Our target is HxlR, a helix-turn-helix transcriptional activator from Fusobacterium. The site we are looking at is mostly helical, a patch of aromatic and aliphatic side chains with charged residues around it.

Here is the target sequence, which may be one domain of the protein: MREITCPLEAIFYILRGKWSPMIVWRARLGNQRLTDLKKDILNCNEKMLIQHINELLDYGVLEKIEFDVYPKHTEYRLTKFGWSLIPVLAKFQEIGIGYLQNSQLLTKEK

And here is the starting design, a minibinder of 92 residues: GEDDESNALVFKNELLMLALVYGIDLPEEALKRAAEKFKERQPGKMDFDEFDKKISSPEVFSKSMKVARKFKESGSEDYDKFIDDVLDILFQ

The two are predicted to dock like this:
Amino acid sequence: MREITCPLEAIFYILRGKWSPMIVWRARLGNQRLTDLKKDILNCNEKMLIQHINELLDYGVLEKIEFDVYPKHTEYRLTKFGWSLIPVLAKFQEIGIGYLQNSQLLTKEK
Amino acid sequence: GEDDESNALVFKNELLMLALVYGIDLPEEALKRAAEKFKERQPGKMDFDEFDKKISSPEVFSKSMKVARKFKESGSEDYDKFIDDVLDILFQ
Repeated sequence: MREITCPLEAIFYILRGKWSPMIVWRARLGNQRLTDLKKDILNCNEKMLIQHINELLDYGVLEKIEFDVYPKHTEYRLTKFGWSLIPVLAKFQEIGIGYLQNSQLLTKEK
Repeated sequence: GEDDESNALVFKNELLMLALVYGIDLPEEALKRAAEKFKERQPGKMDFDEFDKKISSPEVFSKSMKVARKFKESGSEDYDKFIDDVLDILFQ
């Protein structure tokens, strides 16, 4: 893949695929553990989920919080940059709801 | 309980999301009252999974976005009414 220099292309690359936008959207609700994301994001096995989390860490969308007090665990939260993506995702959600409602109506009539 | 505190935090984060989308300058004092208002509205203890499903539903999301847009367009600074309108959607 060529180096990304277009700002829109960079954002679409970060949010590419089925899982990354869902992870970012879920993180708006507060800090997320891997078990929280596994429960809420169906059909994504643990290996794939960890891969996508690591990509979002690399892009600076998420940051890792490690708790060294027993029981030890890791949480993930949105960075300031990650939070800047949320209004965009909210507008996509609004548009998608409208699209799905229209498609469902047209499908039912056929 | 602990679910009450967790759900109040989720509600606060959702209000912050709505405010960010529409450029609402939600004061910190209003956010503190929001957590109190949420706890007062919750009959008994709603478990975390039940609240998560409610706040995540397309219907609640769409209605909440409309409330936030209307609040911003009105120029109102009655943040308590904004919070109450969102709570009404959640507890209908």

Every structure and every effect on binding here comes from computation, and none from experiment.

The binder starts with three helices at the interface. In helix 1, V10 and N13 lie against the target's L29, E14 forms a salt bridge with its R28, M17 meets its I86, and L20 and V21 rest on its P87. In helix 3, D49 pairs with the target's K39, while D52 and S56 engage its R26. In helix 4, P58, F61 and M65 face the target helix that carries E94 and I97.

We compare each mutant with the parent sequence, meaning the best design up to that point.

We begin with N13D, and predicted binding is reduced. The binder's asparagine sits against the target's L29 and hydrogen-bonds to its backbone. With aspartate, the binder can no longer be placed with confidence. The two side chains have nearly the same shape, so the likely cause is the exchange of a hydrogen-bond donor for a negative charge, which a backbone carbonyl would not welcome.

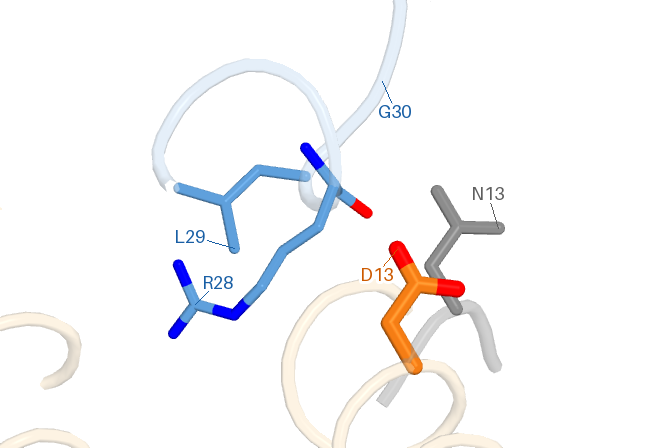
N13D near the target's R28, L29 and G30, with the old side chain in gray, the new one in orange and target residues in blue. The close-ups each come from a single predicted structure, whose polar contacts are dashed; the text counts only contacts that most of the models share.

Next is F61Y, whose predicted effect is negative. The binder's F61 nestles among the target's W25, A90, Q93, E94 and I97, whereas the tyrosine mutant has no reliable binding geometry. Tyrosine adds only a hydroxyl, which suggests that this pocket lacks either the room or a polar partner for it.

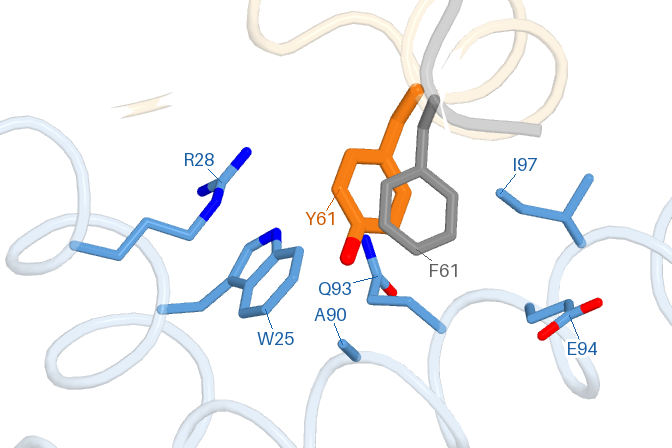
F61Y among the target's W25, R28, A90, Q93, E94 and I97.

The double mutation E14N+F61I is predicted to be harmful. Asparagine removes the charge that pairs with the target's R28, isoleucine replaces the ring beside its W25, and the complex becomes uncertain. Either loss could matter, and this mutant cannot separate them.

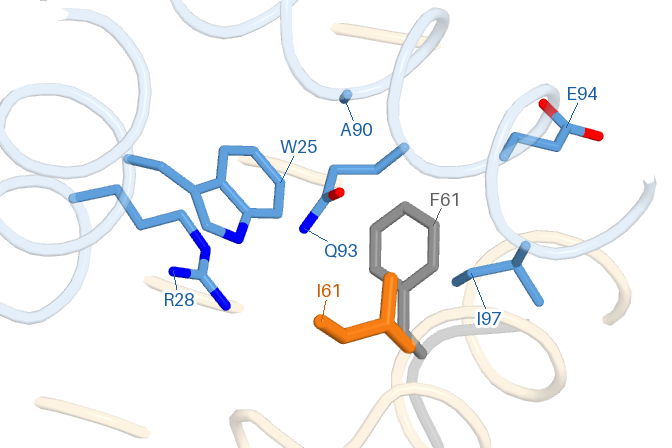
The F61I mutation of E14N+F61I, with the target's W25, R28, A90, Q93, E94 and I97.

With S56T, predicted binding is improved. The binder's serine hydrogen-bonds to the target's R26, while threonine only grazes R26 and L29, so the contacts do not explain the gain. We carry S56T forward in the parent sequence.

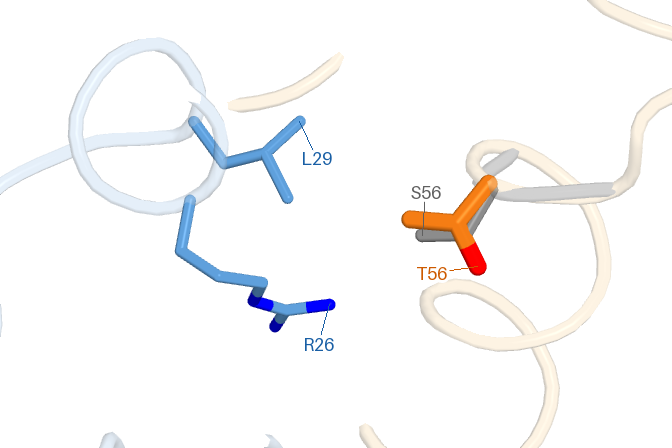
S56T beside the target's R26 and L29.

Now take I55E+F61G, where the predicted effect is strongly negative. In the parent sequence, I55 lightly brushes the target's R28 and L29, and F61 fills its pocket. The mutant finds no convincing way to dock. Glycine would leave that pocket empty and may loosen helix 4, while glutamate puts a charge at a hydrophobic position. We cannot divide the blame between them.

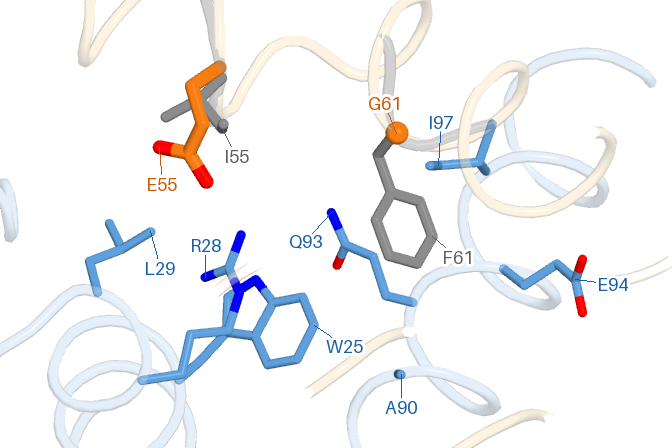
I55E+F61G laid onto the parent's pose, with the target's W25, R28, L29, A90, Q93, E94 and I97.

M65H greatly reduces predicted binding. The binder's methionine lies across the target's A90 and E94, and with histidine the placement of the binder is unresolved. A flexible, nonpolar chain can probably follow the surface over a small alanine in a way that a rigid, polar ring cannot.

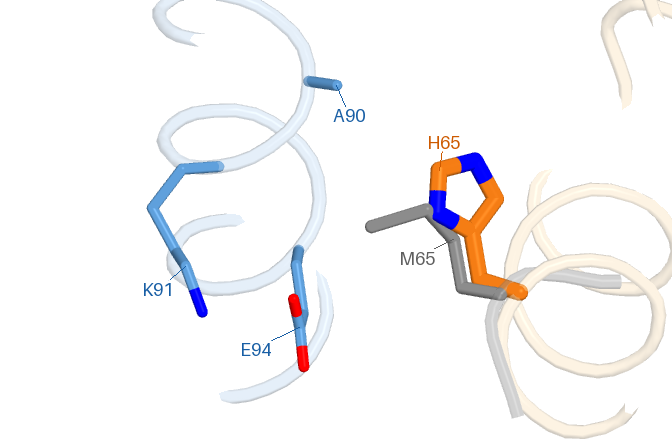
M65H facing the target's A90, K91 and E94.

Over in helix 1, V21M is predicted to be very harmful. Valine rests on the target's P87, and the methionine mutant yields no dependable complex. Both residues are hydrophobic, so shape is the likely issue: a compact side chain seems to fit against the proline ring better than a long one.

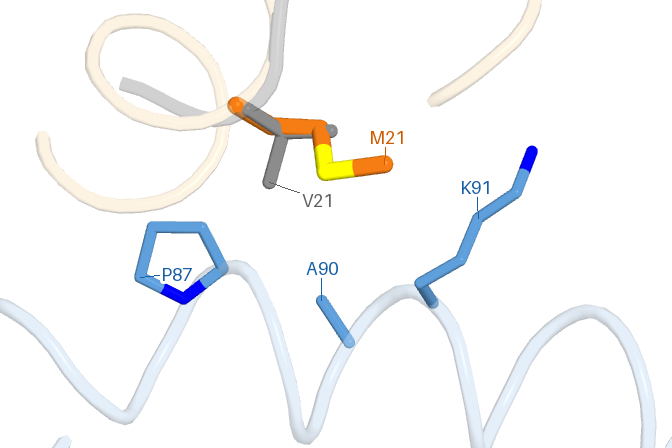
V21M next to the target's P87, A90 and K91.

For L20W+T56W, predicted binding is sharply reduced. Both binder positions make only glancing contact beforehand, L20 with the target's W83 and P87, and T56 with its R26 and L29. With two tryptophans, no clear arrangement emerges. Light contact need not mean spare room, and one or both rings may be too bulky.

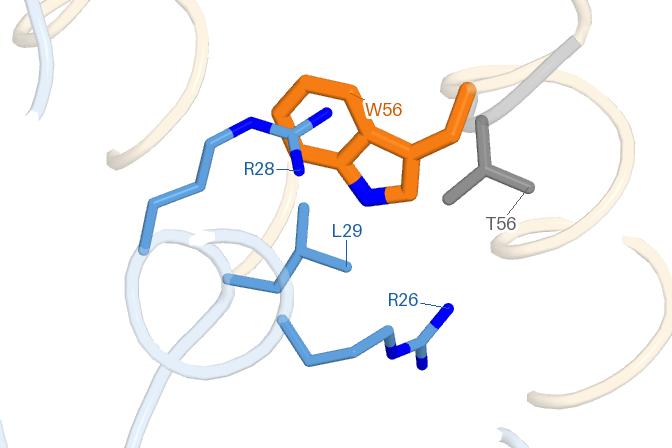
The T56W mutation of L20W+T56W laid onto the parent's pose, with the target's R26, R28 and L29.

We turn to M17L, which has a large negative predicted effect. The binder's M17 leans on the target's I86, and leucine leaves the docking in doubt. Leucine is similarly hydrophobic, but it is shorter and branched, so the position may depend on methionine's reach and flexibility.

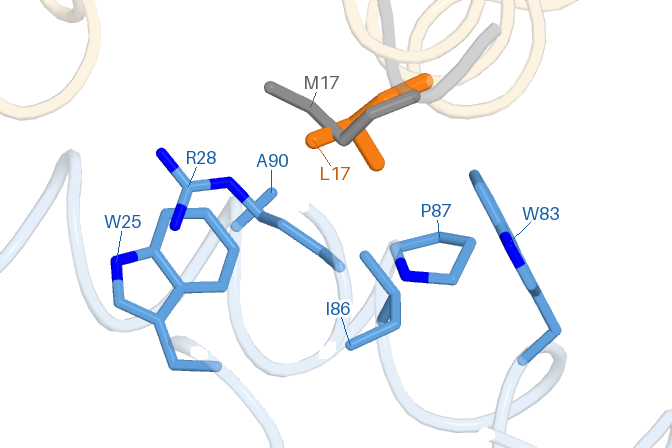
M17L with the target's W25, R28, W83, I86, P87 and A90.

F61I, this time alone, is predicted to be very harmful. Phenylalanine spans the pocket from the target's W25 to its I97, and the isoleucine mutant cannot be positioned reliably. So in this parent sequence, the mutation does its damage without E14N. Taken with the tyrosine result, that suggests a pocket suited to a flat, wholly nonpolar ring.

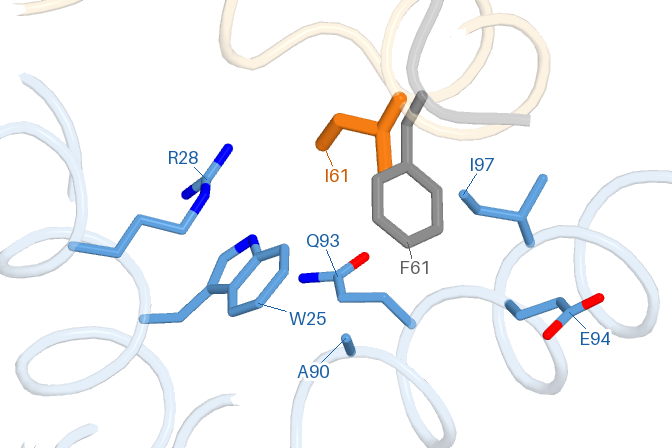
F61I among the target's W25, R28, A90, Q93, E94 and I97.

With L16K, predicted binding is greatly improved. The binder's leucine has no consistent contact with the target, whereas lysine lies against the target's W83. Lysine has a long hydrocarbon stem that can cover an indole ring, and a positive tip that can stay in water or interact with the aromatic face. Either feature might contribute. L16K joins S56T in the parent sequence.

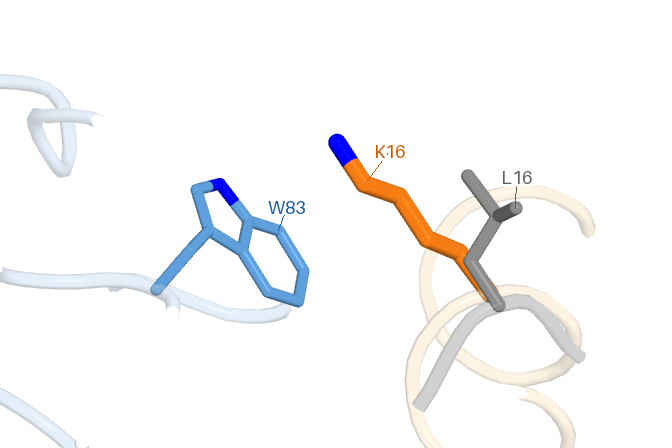
L16K beside the target's W83.

For M65K, the predicted effect is strongly negative. In the current parent sequence, methionine contacts the target's A90. Lysine instead lies along the target's E94 and forms a salt bridge with it. An exposed ion pair may be poor compensation for lost nonpolar packing, a reading that also fits the result with the polar histidine. A new salt bridge in a model does not guarantee a better design.

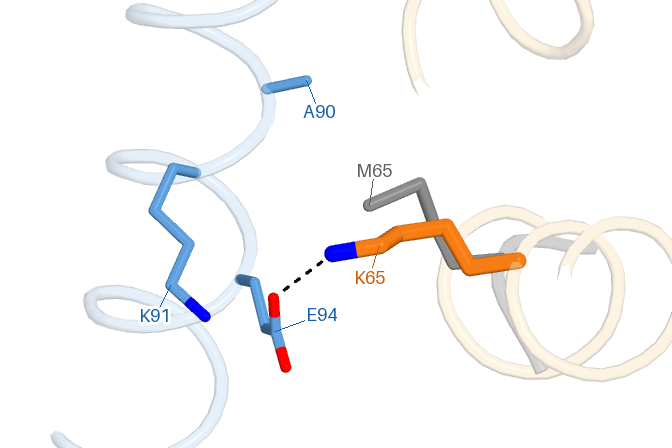
M65K facing the target's A90, K91 and E94.

D49N leaves predicted binding essentially unchanged. The salt bridge to the target's K39 becomes a hydrogen bond to the same lysine, so a neutral polar partner appears to be enough here. The parent sequence keeps D49.

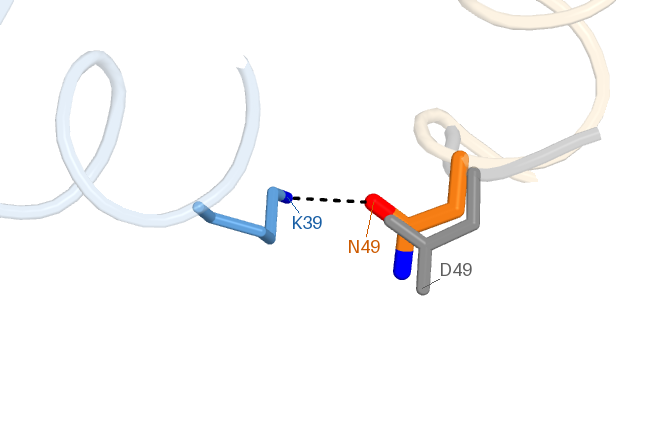
D49N next to the target's K39.

The pair S6R+S62L is predicted to be helpful. The binder's S6 has no lasting contact, but arginine reaches the target's D36 and makes a salt bridge. The binder's S62 only skims the target's I97, but leucine settles against both E94 and I97. Elsewhere, the binder's N13 gains contact with the target's W83. Both longer side chains plausibly extend the interface, though neither is tested alone. Both enter the parent sequence.

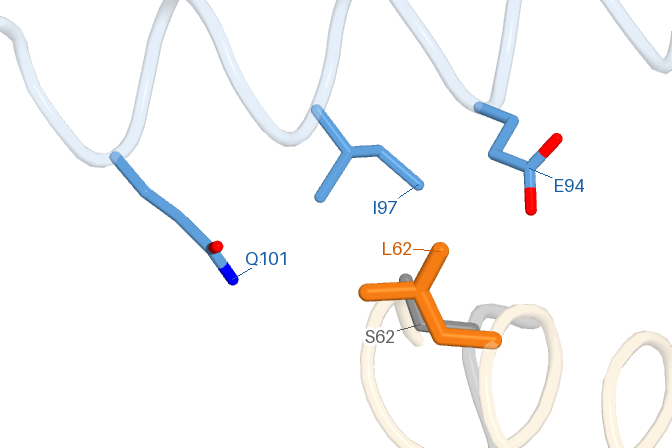
The S62L mutation of S6R+S62L, with the target's E94, I97 and Q101.

With V21D, predicted binding is greatly reduced. In place of valine's contact with the target's P87, we get a complex too uncertain to interpret. Aspartate would probably have to shed water against a ring that offers its charge nothing. Together with V21M, this points to a need for a side chain that is both small and nonpolar.

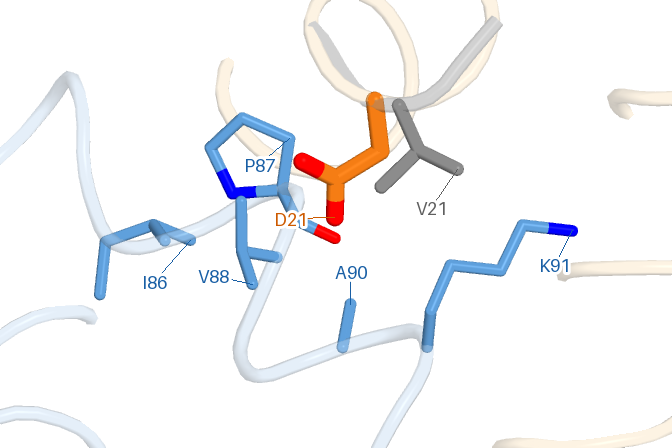
V21D laid onto the parent's pose, with the target's I86, P87, V88, A90 and K91.

E14K+K16R has a negative predicted effect. Binder position 14 loses its salbridge partner, the target's R28, and position 16 loses its contact with the target's W83. Neither new residue finds a stable partner. Reversing the charge beside R28 is likely unfavorable, and arginine does not reproduce lysine's packing here, but we cannot tell how much each mutation costs.

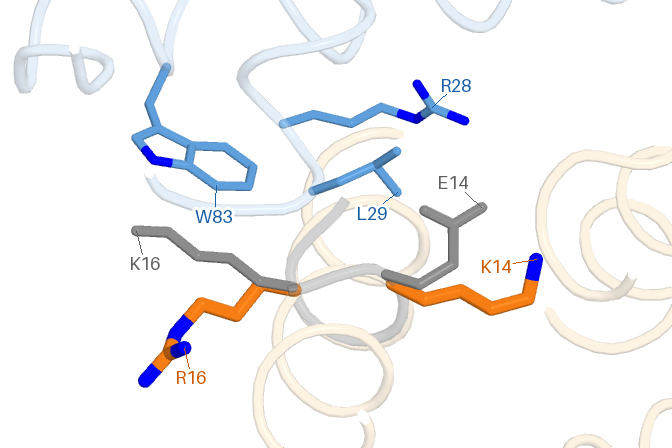
E14K+K16R with the target's R28, L29 and W83.

R6Q+E14Q reduces predicted binding. The binder's Q6 no longer engages the target's D36, and its Q14 only just reaches the target's R28. Two salt bridges disappear together, which suggests that at least one of them matters, without telling us which.

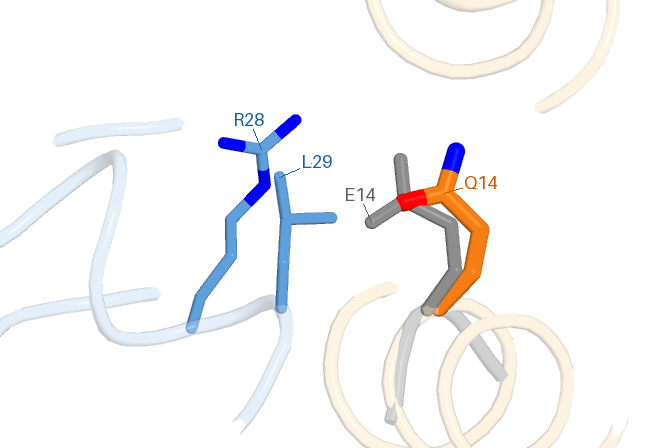
The E14Q mutation of R6Q+E14Q, with the target's R28 and L29.

P58N is predicted to be harmless, with no real gain. Asparagine contacts the target's I97 as proline does, so this contact does not seem to require the proline ring. The parent sequence retains P58.

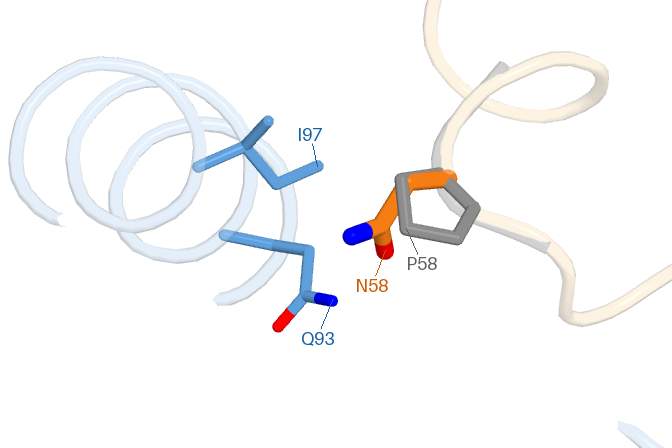
P58N near the target's Q93 and I97.

With V10T, predicted binding is about the same. Threonine, close to valine in shape, preserves the contact with the target's L29 and adds a hydrogen bond to its backbone. That bond may only repay the cost of taking the hydroxyl out of water. V10 stays.

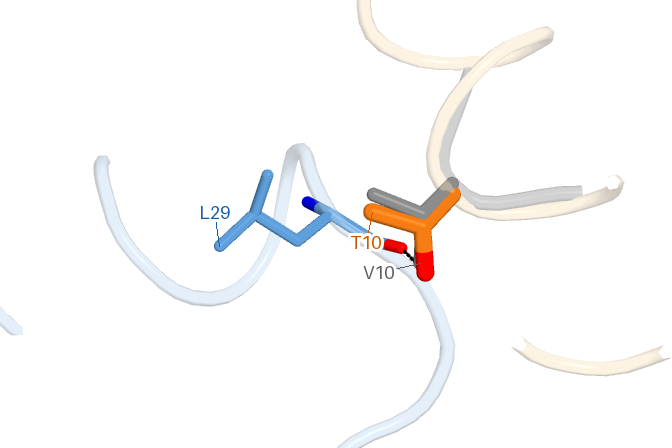
V10T beside the target's L29.

The best design overall therefore carries S6R+L16K+S56T+S62L. Its predicted binding is greatly improved over the start, and its interface is modelled with confidence.

Here is its sequence: GEDDERNALVFKNELKMLALVYGIDLPEEALKRAAEKFKERQPGKMDFDEFDKKITSPEVFLKSMKVARKFKESGSEDYDKFIDDVLDILFQ

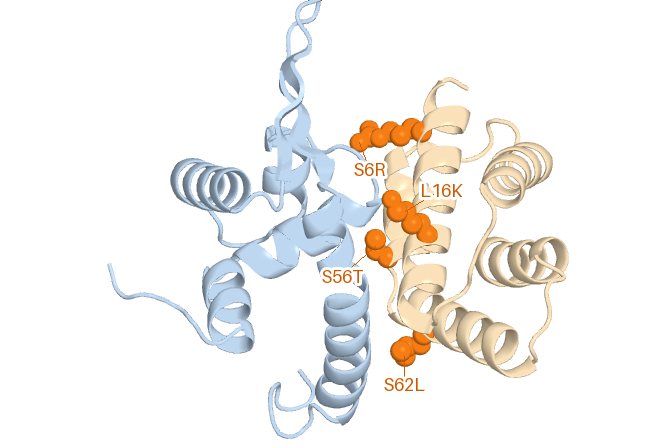
The whole final complex, with the target in pale blue, the binder in pale orange and the side chains that differ from the start as orange spheres.

So what does this target want from a binder? At the center, the predictions favor closely fitted nonpolar side chains. That means phenylalanine at binder position 61, in the pocket formed by the target's W25, A90, Q93, E94 and I97. It also means methionine at 17 against the target's W25 and I86, a compact valine at 21 on its P87, and methionine at 65 across its A90 and E94.

Around that center, the predictions favor lysine at binder position 16 against the target's W83, asparagine at 13 for a backbone hydrogen bond, and threonine at 56, for reasons the contacts leave open. Arginine at 6, facing the target's D36, and leucine at 62, on its E94 and I97, are supported as a pair. Glutamate at 14, opposite the target's R28, looks worth keeping, although it is only ever changed alongside another residue. Binder positions 10, 49 and 58 each tolerate the neutral polar replacement tried there.

The predictions argue against putting polar or charged groups into the nonpolar center, reshaping its side chains even conservatively, placing tryptophans at both 20 and 56, and giving up the salt bridges to the target's R28 and D36 together.